# Mutating a nanobody against a Bet V I allergen

The target is a Bet V I allergen from Sordariomycetes, or possibly one domain of it.

Target sequence: MDKEKTHEVVRVIDAPVSEVWAIISAFGSERLWFPGVVKSSLDGFGIGAVRTLTFDNGTVVHERLEVADPQTHTIRYLILDGVPNTTNPRGTLRPNGIEGDKTEFSWSGASDWTDPSFKPVLAGILDEMFKGCMDAVAQKLK

Starting nanobody, numbered sequentially along the chain: QVQLVESGGGLVQAEGSLRLSCLVSGDISGLYLLGWYRQAPGKQREFVARILFTGTTRYADSVRGRFTISKDNSKKTLYLQMGSLQPEDTAVYYCRLDSLRTYWGQGTQVTVSS

Computed backbone of the complex, before any changes:
């Protein structure tokens, strides 16, 4: 599952994993926490549901939930709109509880590549996006 | 086809302020990262500041607290507000867009006199 990884960010959040999970698993409510999202919705329920994220720059993203497992705190989504020069671009979120009521929060993007020359550019974009989202989660839990 | 056109450079005295603009022509929907880089004579081009399509920002340590990056989505314009300018900030400032590929502007000269 992870051998086509484009980028991964791992950060420690000073909050229990149950609280981190509550934010990131509120599918359809991303406008409440995800930076730049001005509208969000969920069509369907559970695995196979599609969330729609509308950003303030006019970008609209549709993502199908493939994994949403509260036991492993794993979310995986397929980006239905695609990512240029890729096939089956996916994101995976995996917060893990650690000592001291803290969370080690992993977020990764992975895909197959039709033109890997774009990979370093996308990795840079994902780095900023994942860190910004993790900071937003941390801020909300202060 | 995307083009980046910088403006707002010029001569300014130390401790002064200057605002750079970068007009992005063409469609930039989706995931992107906009930024400012600079190159002083005889030096390599270096990162100054960047802003993600989500609004999240990052700064080089040398400019943190003095420079502010922002964008106006409706005007397709990236800004760099530069305050407390020092002679060491003298450089050609370049706009950069990372999207499907990396695009660079032609640059605008900023000269800070002592």
């Amino acid at each position: 599952m992870d051998k086509e990884k484009t980028h991964e960010v791992v950060r420690v959040i000073d909050a229990p994993v149950s609280e981190v999970w509550a934010i990131i698993s509120a599918f359809g409510s991303e406008r409440l926490w995800f930076p730049g999202v001005v509208k969000s919705s969920l069509d369907g329920f559970g695995i196979g549901a599609v969330r729609t994220l509308t950003f303030d720059n006019g970008t609209v993203v549709h993502e199908r939930l493939e994994v949403a497992d509260p036991q492993t705190h794993t979310i995986r989504y397929l980006i239905l709109d695609g990512v240029p020069n890729t096939t089956n671009p996916r994101g995976t979120l995996r917060p893990n509880g650690i000592e001291g009521d803290k969370t080690e929060f992993s977020w990764s993007g992975a895909s197959d590549w039709t033109d890997p020359s774009f990979k370093p550019v996308l990795a840079g974009i994902l780095d900023e996006m994942f860190k910004g989202c993790m900071d937003a989660v941390a801020q909300k839990l202060k | 086809q995307v083009q980046l056109v910088e403006s707002g450079g010029g001569l300014v005295q130390a401790e002064g302020s200057l605002r750079l603009s970068c007009l992005v022509s063409g469609d930039i929907s989706g995931l992107y990262l906009l930024g400012w880089y600079r190159q002083a004579p005889g030096k390599q081009r270096e990162f100054v500041a960047r802003i993600l399509f989500t609004g999240t920002t990052r700064y080089a340590d040398s400019v943190r607290g003095r420079f502010t990056i922002s964008k106006d989505n409706s005007k397709k314009t990236l800004y760099l507000q530069m305050g407390s300018l020092q002679p060491e900030d003298t450089a050609v400032y370049y706009c950069r867009l990372d999207s499907l590929r990396t695009y660079w502007g032609q640059g605008t000269q900023v000269t800070v006199s002592s």

All structures and effects on binding described here come from computation, not from experiment.

## Trial 1: L52D

What happens when the binder's L52, in CDR2, becomes aspartate?

Result: Predicted binding is greatly reduced, and the starting design remains the incumbent. L52 rests against the target's helical residues E128 and M129, whereas the mutant cannot be placed reliably. Aspartate probably gives up nonpolar contact while bringing a negative charge close to E128.

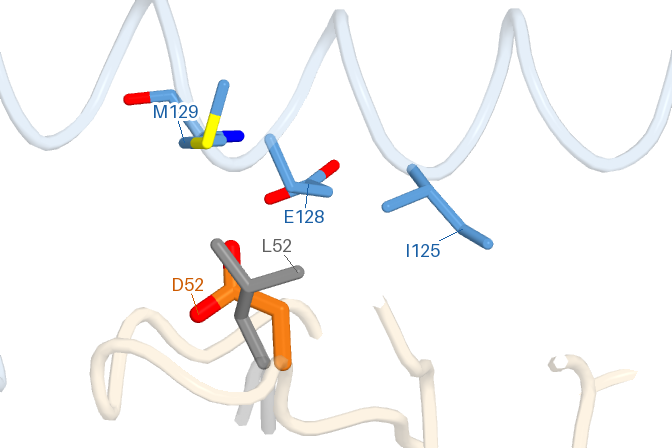
L52D near target I125, E128 and M129, with the old side chain gray, the new one orange and target residues blue. In every panel, a dashed line is a polar contact in that particular model; the description keeps to bonds found in a majority of the models.

## Trial 2: S29W

How does the design respond to tryptophan in place of S29 in CDR1?

Result: The modelled interaction gets much stronger, making this the new incumbent. Serine only grazes target T59, but tryptophan lies against target V83 and P84 in a loop and L122 in a helix. Covering this hydrophobic patch seems to outweigh the loss of a hydrogen bond between binder framework residue N73 and target D56.

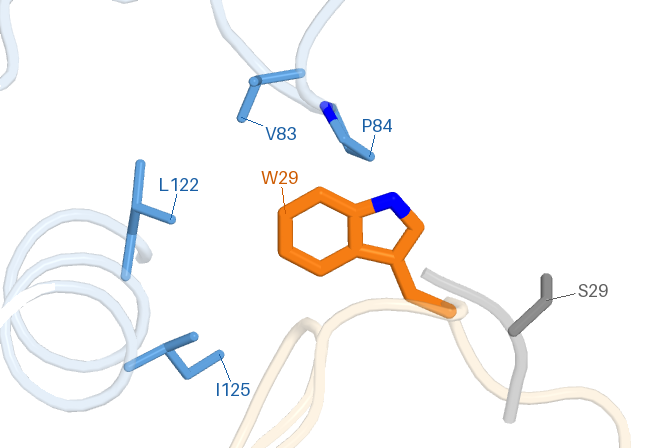
S29W with target V83, P84, L122 and I125, the old binder laid onto the new pose.

## Trial 3: F53K

What does lysine do in place of F53 in CDR2?

Result: The mutation is computed to be highly unfavorable and is dropped. F53 nestles against the target's strand residue F55 and helix residue M129. With lysine, no dependable pose emerges, plausibly because a flexible, charged side chain suits these nonpolar neighbors poorly.

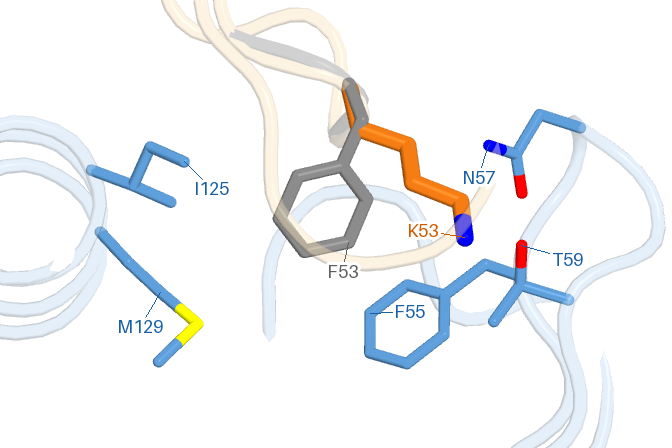
F53K near target F55, N57, T59, I125 and M129, the variant laid onto the earlier design's pose.

## Trial 4: L31I and R101G

What follows from pairing L31I in CDR1 with R101G in CDR3?

Result: Predicted binding is improved, and both mutations join the incumbent. Binder position 31 brushes target T59 and I125 as either leucine or isoleucine. Binder R101 leans on target F118, while glycine only skims F118 and V121. These contacts do not explain the gain, and neither mutation can be credited separately.

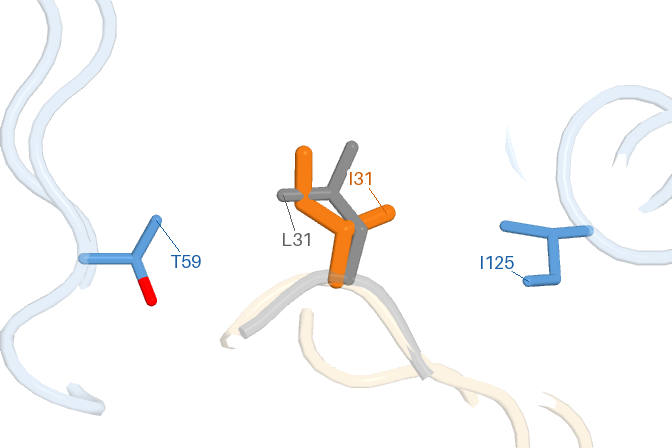
L31I with target T59 and I125.

## Trial 5: W29S and G30S

How does the incumbent fare with serine at both 29 and 30 in CDR1?

Result: The modelled interaction gets much weaker, so the pair is discarded. In the incumbent, W29 covers target V83, P84, F118 and L122, and the G30 backbone hydrogen-bonds to target N57 and T59. The double mutant's placement is uncertain. Trial 2 suggests that removing tryptophan is costly, but the share due to G30S is unknown.

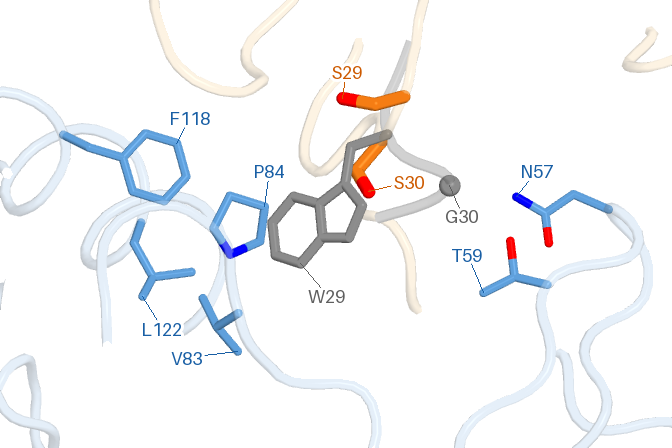
W29S and G30S near target N57, T59, V83, P84, F118 and L122, the variant laid onto the earlier design's pose.

## Trial 6: R50I

What is the effect of exchanging R50 in CDR2 for isoleucine?

Result: The exchange is computed to be favorable and is carried forward. Arginine both touches target E128 and forms a salt bridge with it, while isoleucine keeps only the packing. Binder R58 still pairs with E128 and no longer sits close to the like-charged target K131, and binder L33 gains contact with target I125. One salt bridge to E128 may be enough, with the smaller, neutral residue letting its neighbors settle better.

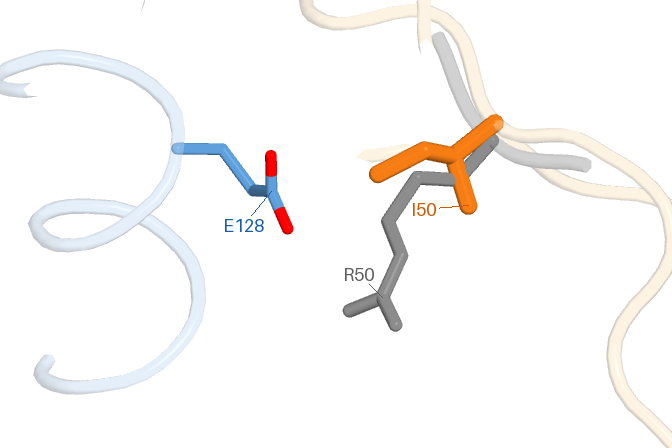
R50I with target E128.

## Trial 7: Y32F

What happens when Y32 in CDR1 becomes phenylalanine?

Result: Predicted binding falls sharply, and the incumbent keeps its tyrosine. Y32 makes only glancing contact with target N57 and I125, yet removing its hydroxyl leaves the complex without a trustworthy pose. The contacts do not account for this, though the hydroxyl might support the binder's own loop shape.

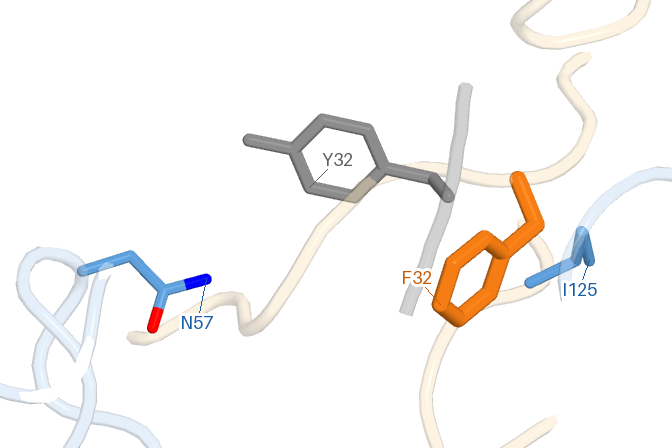
Y32F with target N57 and I125.

## Trial 8: F53W

How does tryptophan compare with F53 in CDR2?

Result: The modelled interaction is far weaker, so F53 stays. Tryptophan still meets target F55 and M129, but binder T56 loses its contact with target P35. The larger ring may push the loop out of position. Together with the lysine result, this suggests that size matters here as well as nonpolar character.

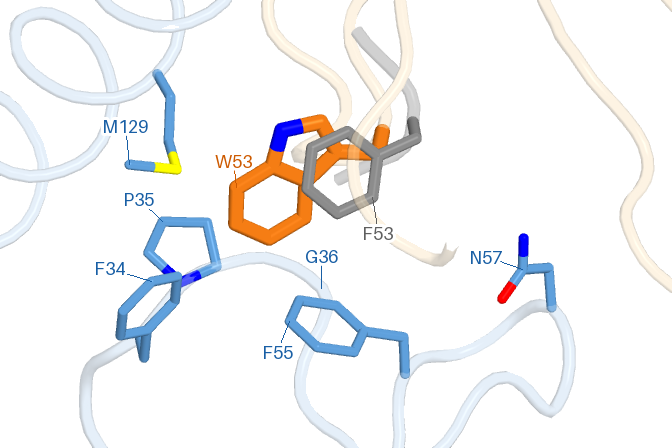
F53W among target F34, P35, G36, F55, N57 and M129.

## Trial 9: L52Y

What does tyrosine do in place of L52 in CDR2?

Result: This mutation is computed to be strongly unfavorable and is set aside. Leucine fits against target E128 and M129, but the tyrosine variant has no well-defined placement. A bulky ring may crowd the helix. Since aspartate also fares poorly, the site appears to prefer a medium-sized aliphatic side chain.

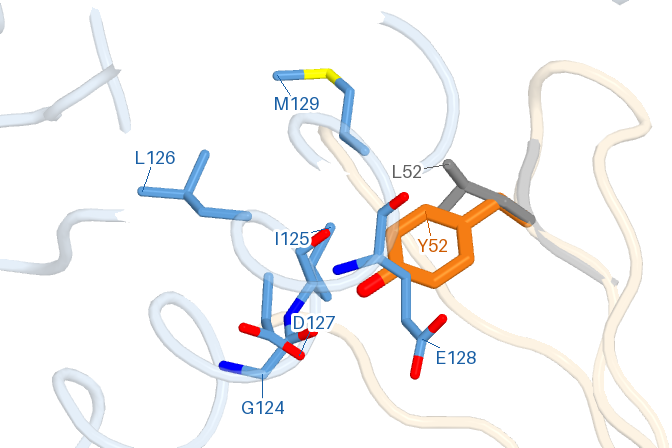
L52Y beside target G124 through M129, the variant laid onto the earlier design's pose.

## Trial 10: Y32F and R58Y

What comes of combining Y32F in CDR1 with R58Y in CDR2?

Result: Predicted binding is much reduced, and neither mutation is kept. Besides altering a light contact with target N57 and I125, the pair removes the charge that binder R58 uses to pair with target E128. The resulting pose is unreliable. Y32F alone already causes a large decline, so the effect of R58Y cannot be judged.

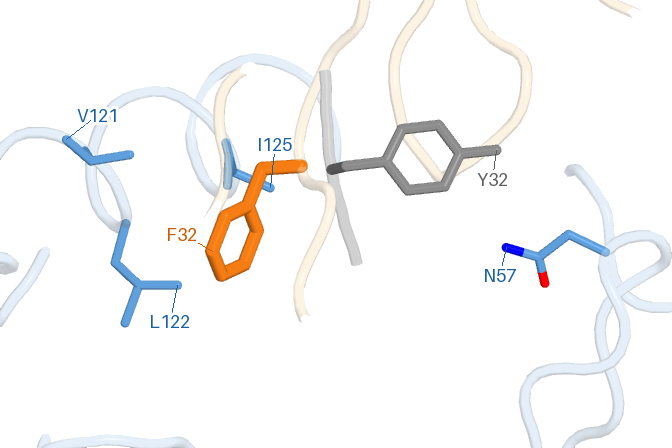
Y32F near target N57, V121, L122 and I125, the variant laid onto the earlier design's pose.

## Trial 11: F53L and G101E

How do F53L in CDR2 and G101E in CDR3 perform together?

Result: The modelled interaction weakens greatly, leaving the incumbent in place. Binder F53 contacts target F55 and M129, and binder G101 just reaches target F118 and V121. The mutant cannot be positioned with confidence. Leucine may fill the ring's space poorly, or glutamate may be unwelcome beside nonpolar residues, but this trial cannot separate the two.

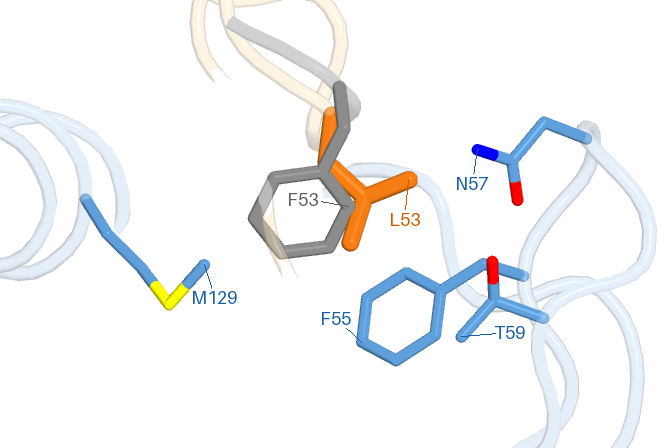
F53L with target F55, N57, T59 and M129.

## Trial 12: T54V

What is the effect of valine in place of T54 in CDR2?

Result: A large drop in binding is predicted, and threonine is retained. Both residues touch target P35 and F55, but only T54 makes a backbone-to-backbone hydrogen bond with target G36. Valine has nearly the same shape, so the threonine hydroxyl may help indirectly by holding the backbone in position.

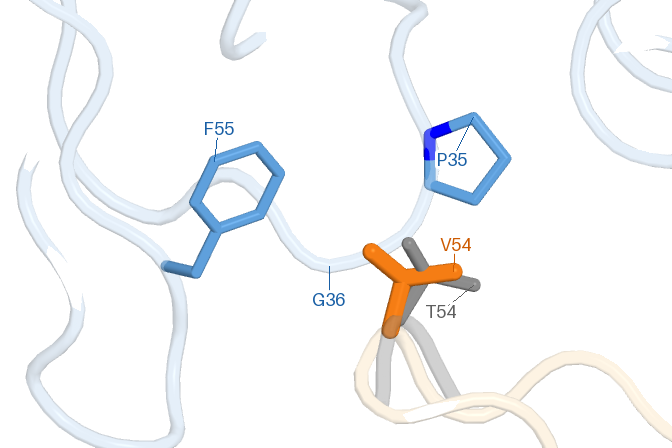
T54V with target P35, G36 and F55.

## Trial 13: G30L

What happens when G30 in CDR1 becomes leucine?

Result: The change is computed to be very unfavorable and is not adopted. The G30 backbone hydrogen-bonds to target N57 and T59, whereas the leucine variant yields no credible pose. A side chain may block this close approach or disfavor the backbone shape it needs, which would also fit the decline in the trial containing G30S.

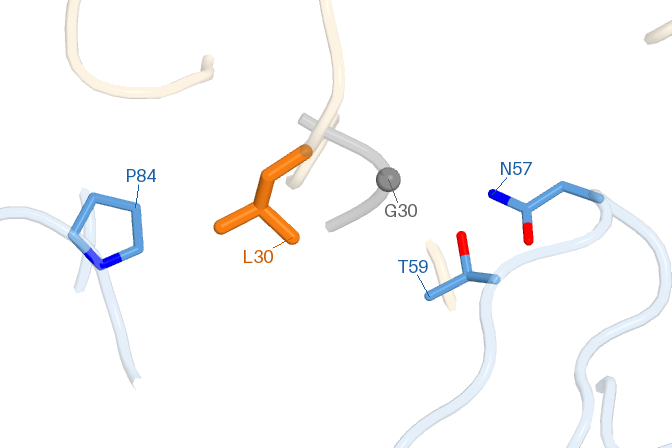
G30L near target N57, T59 and P84, the variant laid onto the earlier design's pose.

## Trial 14: T54Y

How does the design respond to tyrosine in place of T54 in CDR2?

Result: The modelled interaction gets much weaker, and the incumbent stands. Tyrosine adds packing with target G36 and M129 to that with P35 and F55, and binder W29 picks up target F118. However, the backbone hydrogen bond to G36 disappears, as it does with valine, and binder T56 leaves target P35. Loop geometry seems to matter more here than added contact.

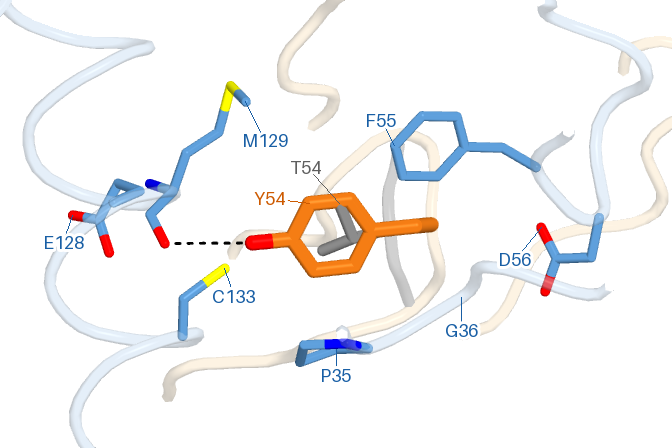
T54Y among target P35, G36, F55, D56, E128, M129 and C133.

## Trial 15: L100I

What does isoleucine do in place of L100 in CDR3?

Result: Predicted binding is essentially unchanged, so the incumbent keeps leucine. Both side chains touch target P84, and isoleucine also reaches target F118 without a clear benefit. The position appears to accept either isomer.

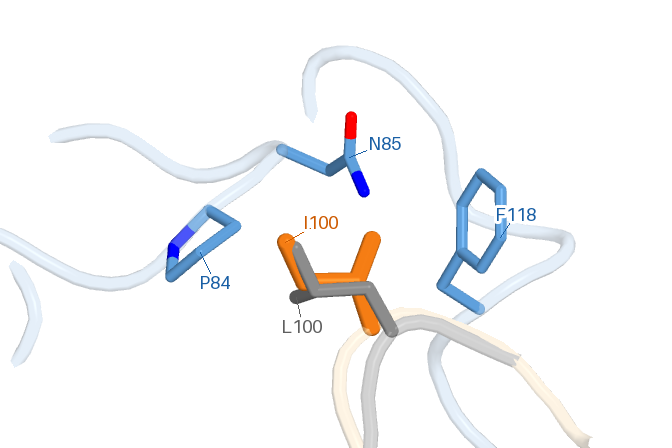
L100I with target P84, N85 and F118.

## The final design

The best design carries S29W, L31I, R50I and R101G. Its interface is modelled with confidence, and its predicted binding is far stronger than that of the starting nanobody.

Final sequence: QVQLVESGGGLVQAEGSLRLSCLVSGDIWGIYLLGWYRQAPGKQREFVAIILFTGTTRYADSVRGRFTISKDNSKKTLYLQMGSLQPEDTAVYYCRLDSLGTYWGQGTQVTVSS

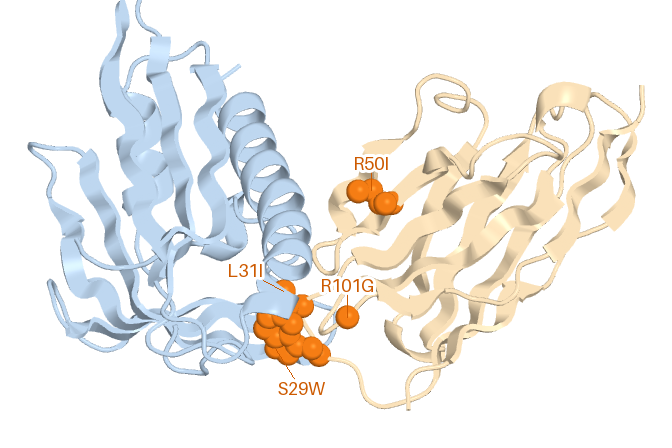
The whole final complex, with the target pale blue, the binder pale orange and side chains that differ from the start as orange spheres.

## What this target wants from a binder

In CDR1, the predictions favor a large aromatic residue at 29, where tryptophan covers target V83, P84 and L122. They favor glycine at 30, with its backbone bonded to target N57 and T59, and tyrosine over phenylalanine at 32.

In CDR2, they favor closely fitted side chains: leucine at 52 against target E128 and M129, phenylalanine at 53 against target F55 and M129, and threonine at 54, preserving the backbone bond to target G36. Isoleucine is preferred to arginine at 50, while binder R58 supplies the salt bridge to target E128, although that bridge is never tested alone. In CDR3, leucine or isoleucine serves at 100, beside target P84.

The predictions argue against charge or extra bulk at binder positions 52 and 53, a bulky side chain at 30, and replacing T54 with valine or tyrosine, even when the replacement touches more of the target.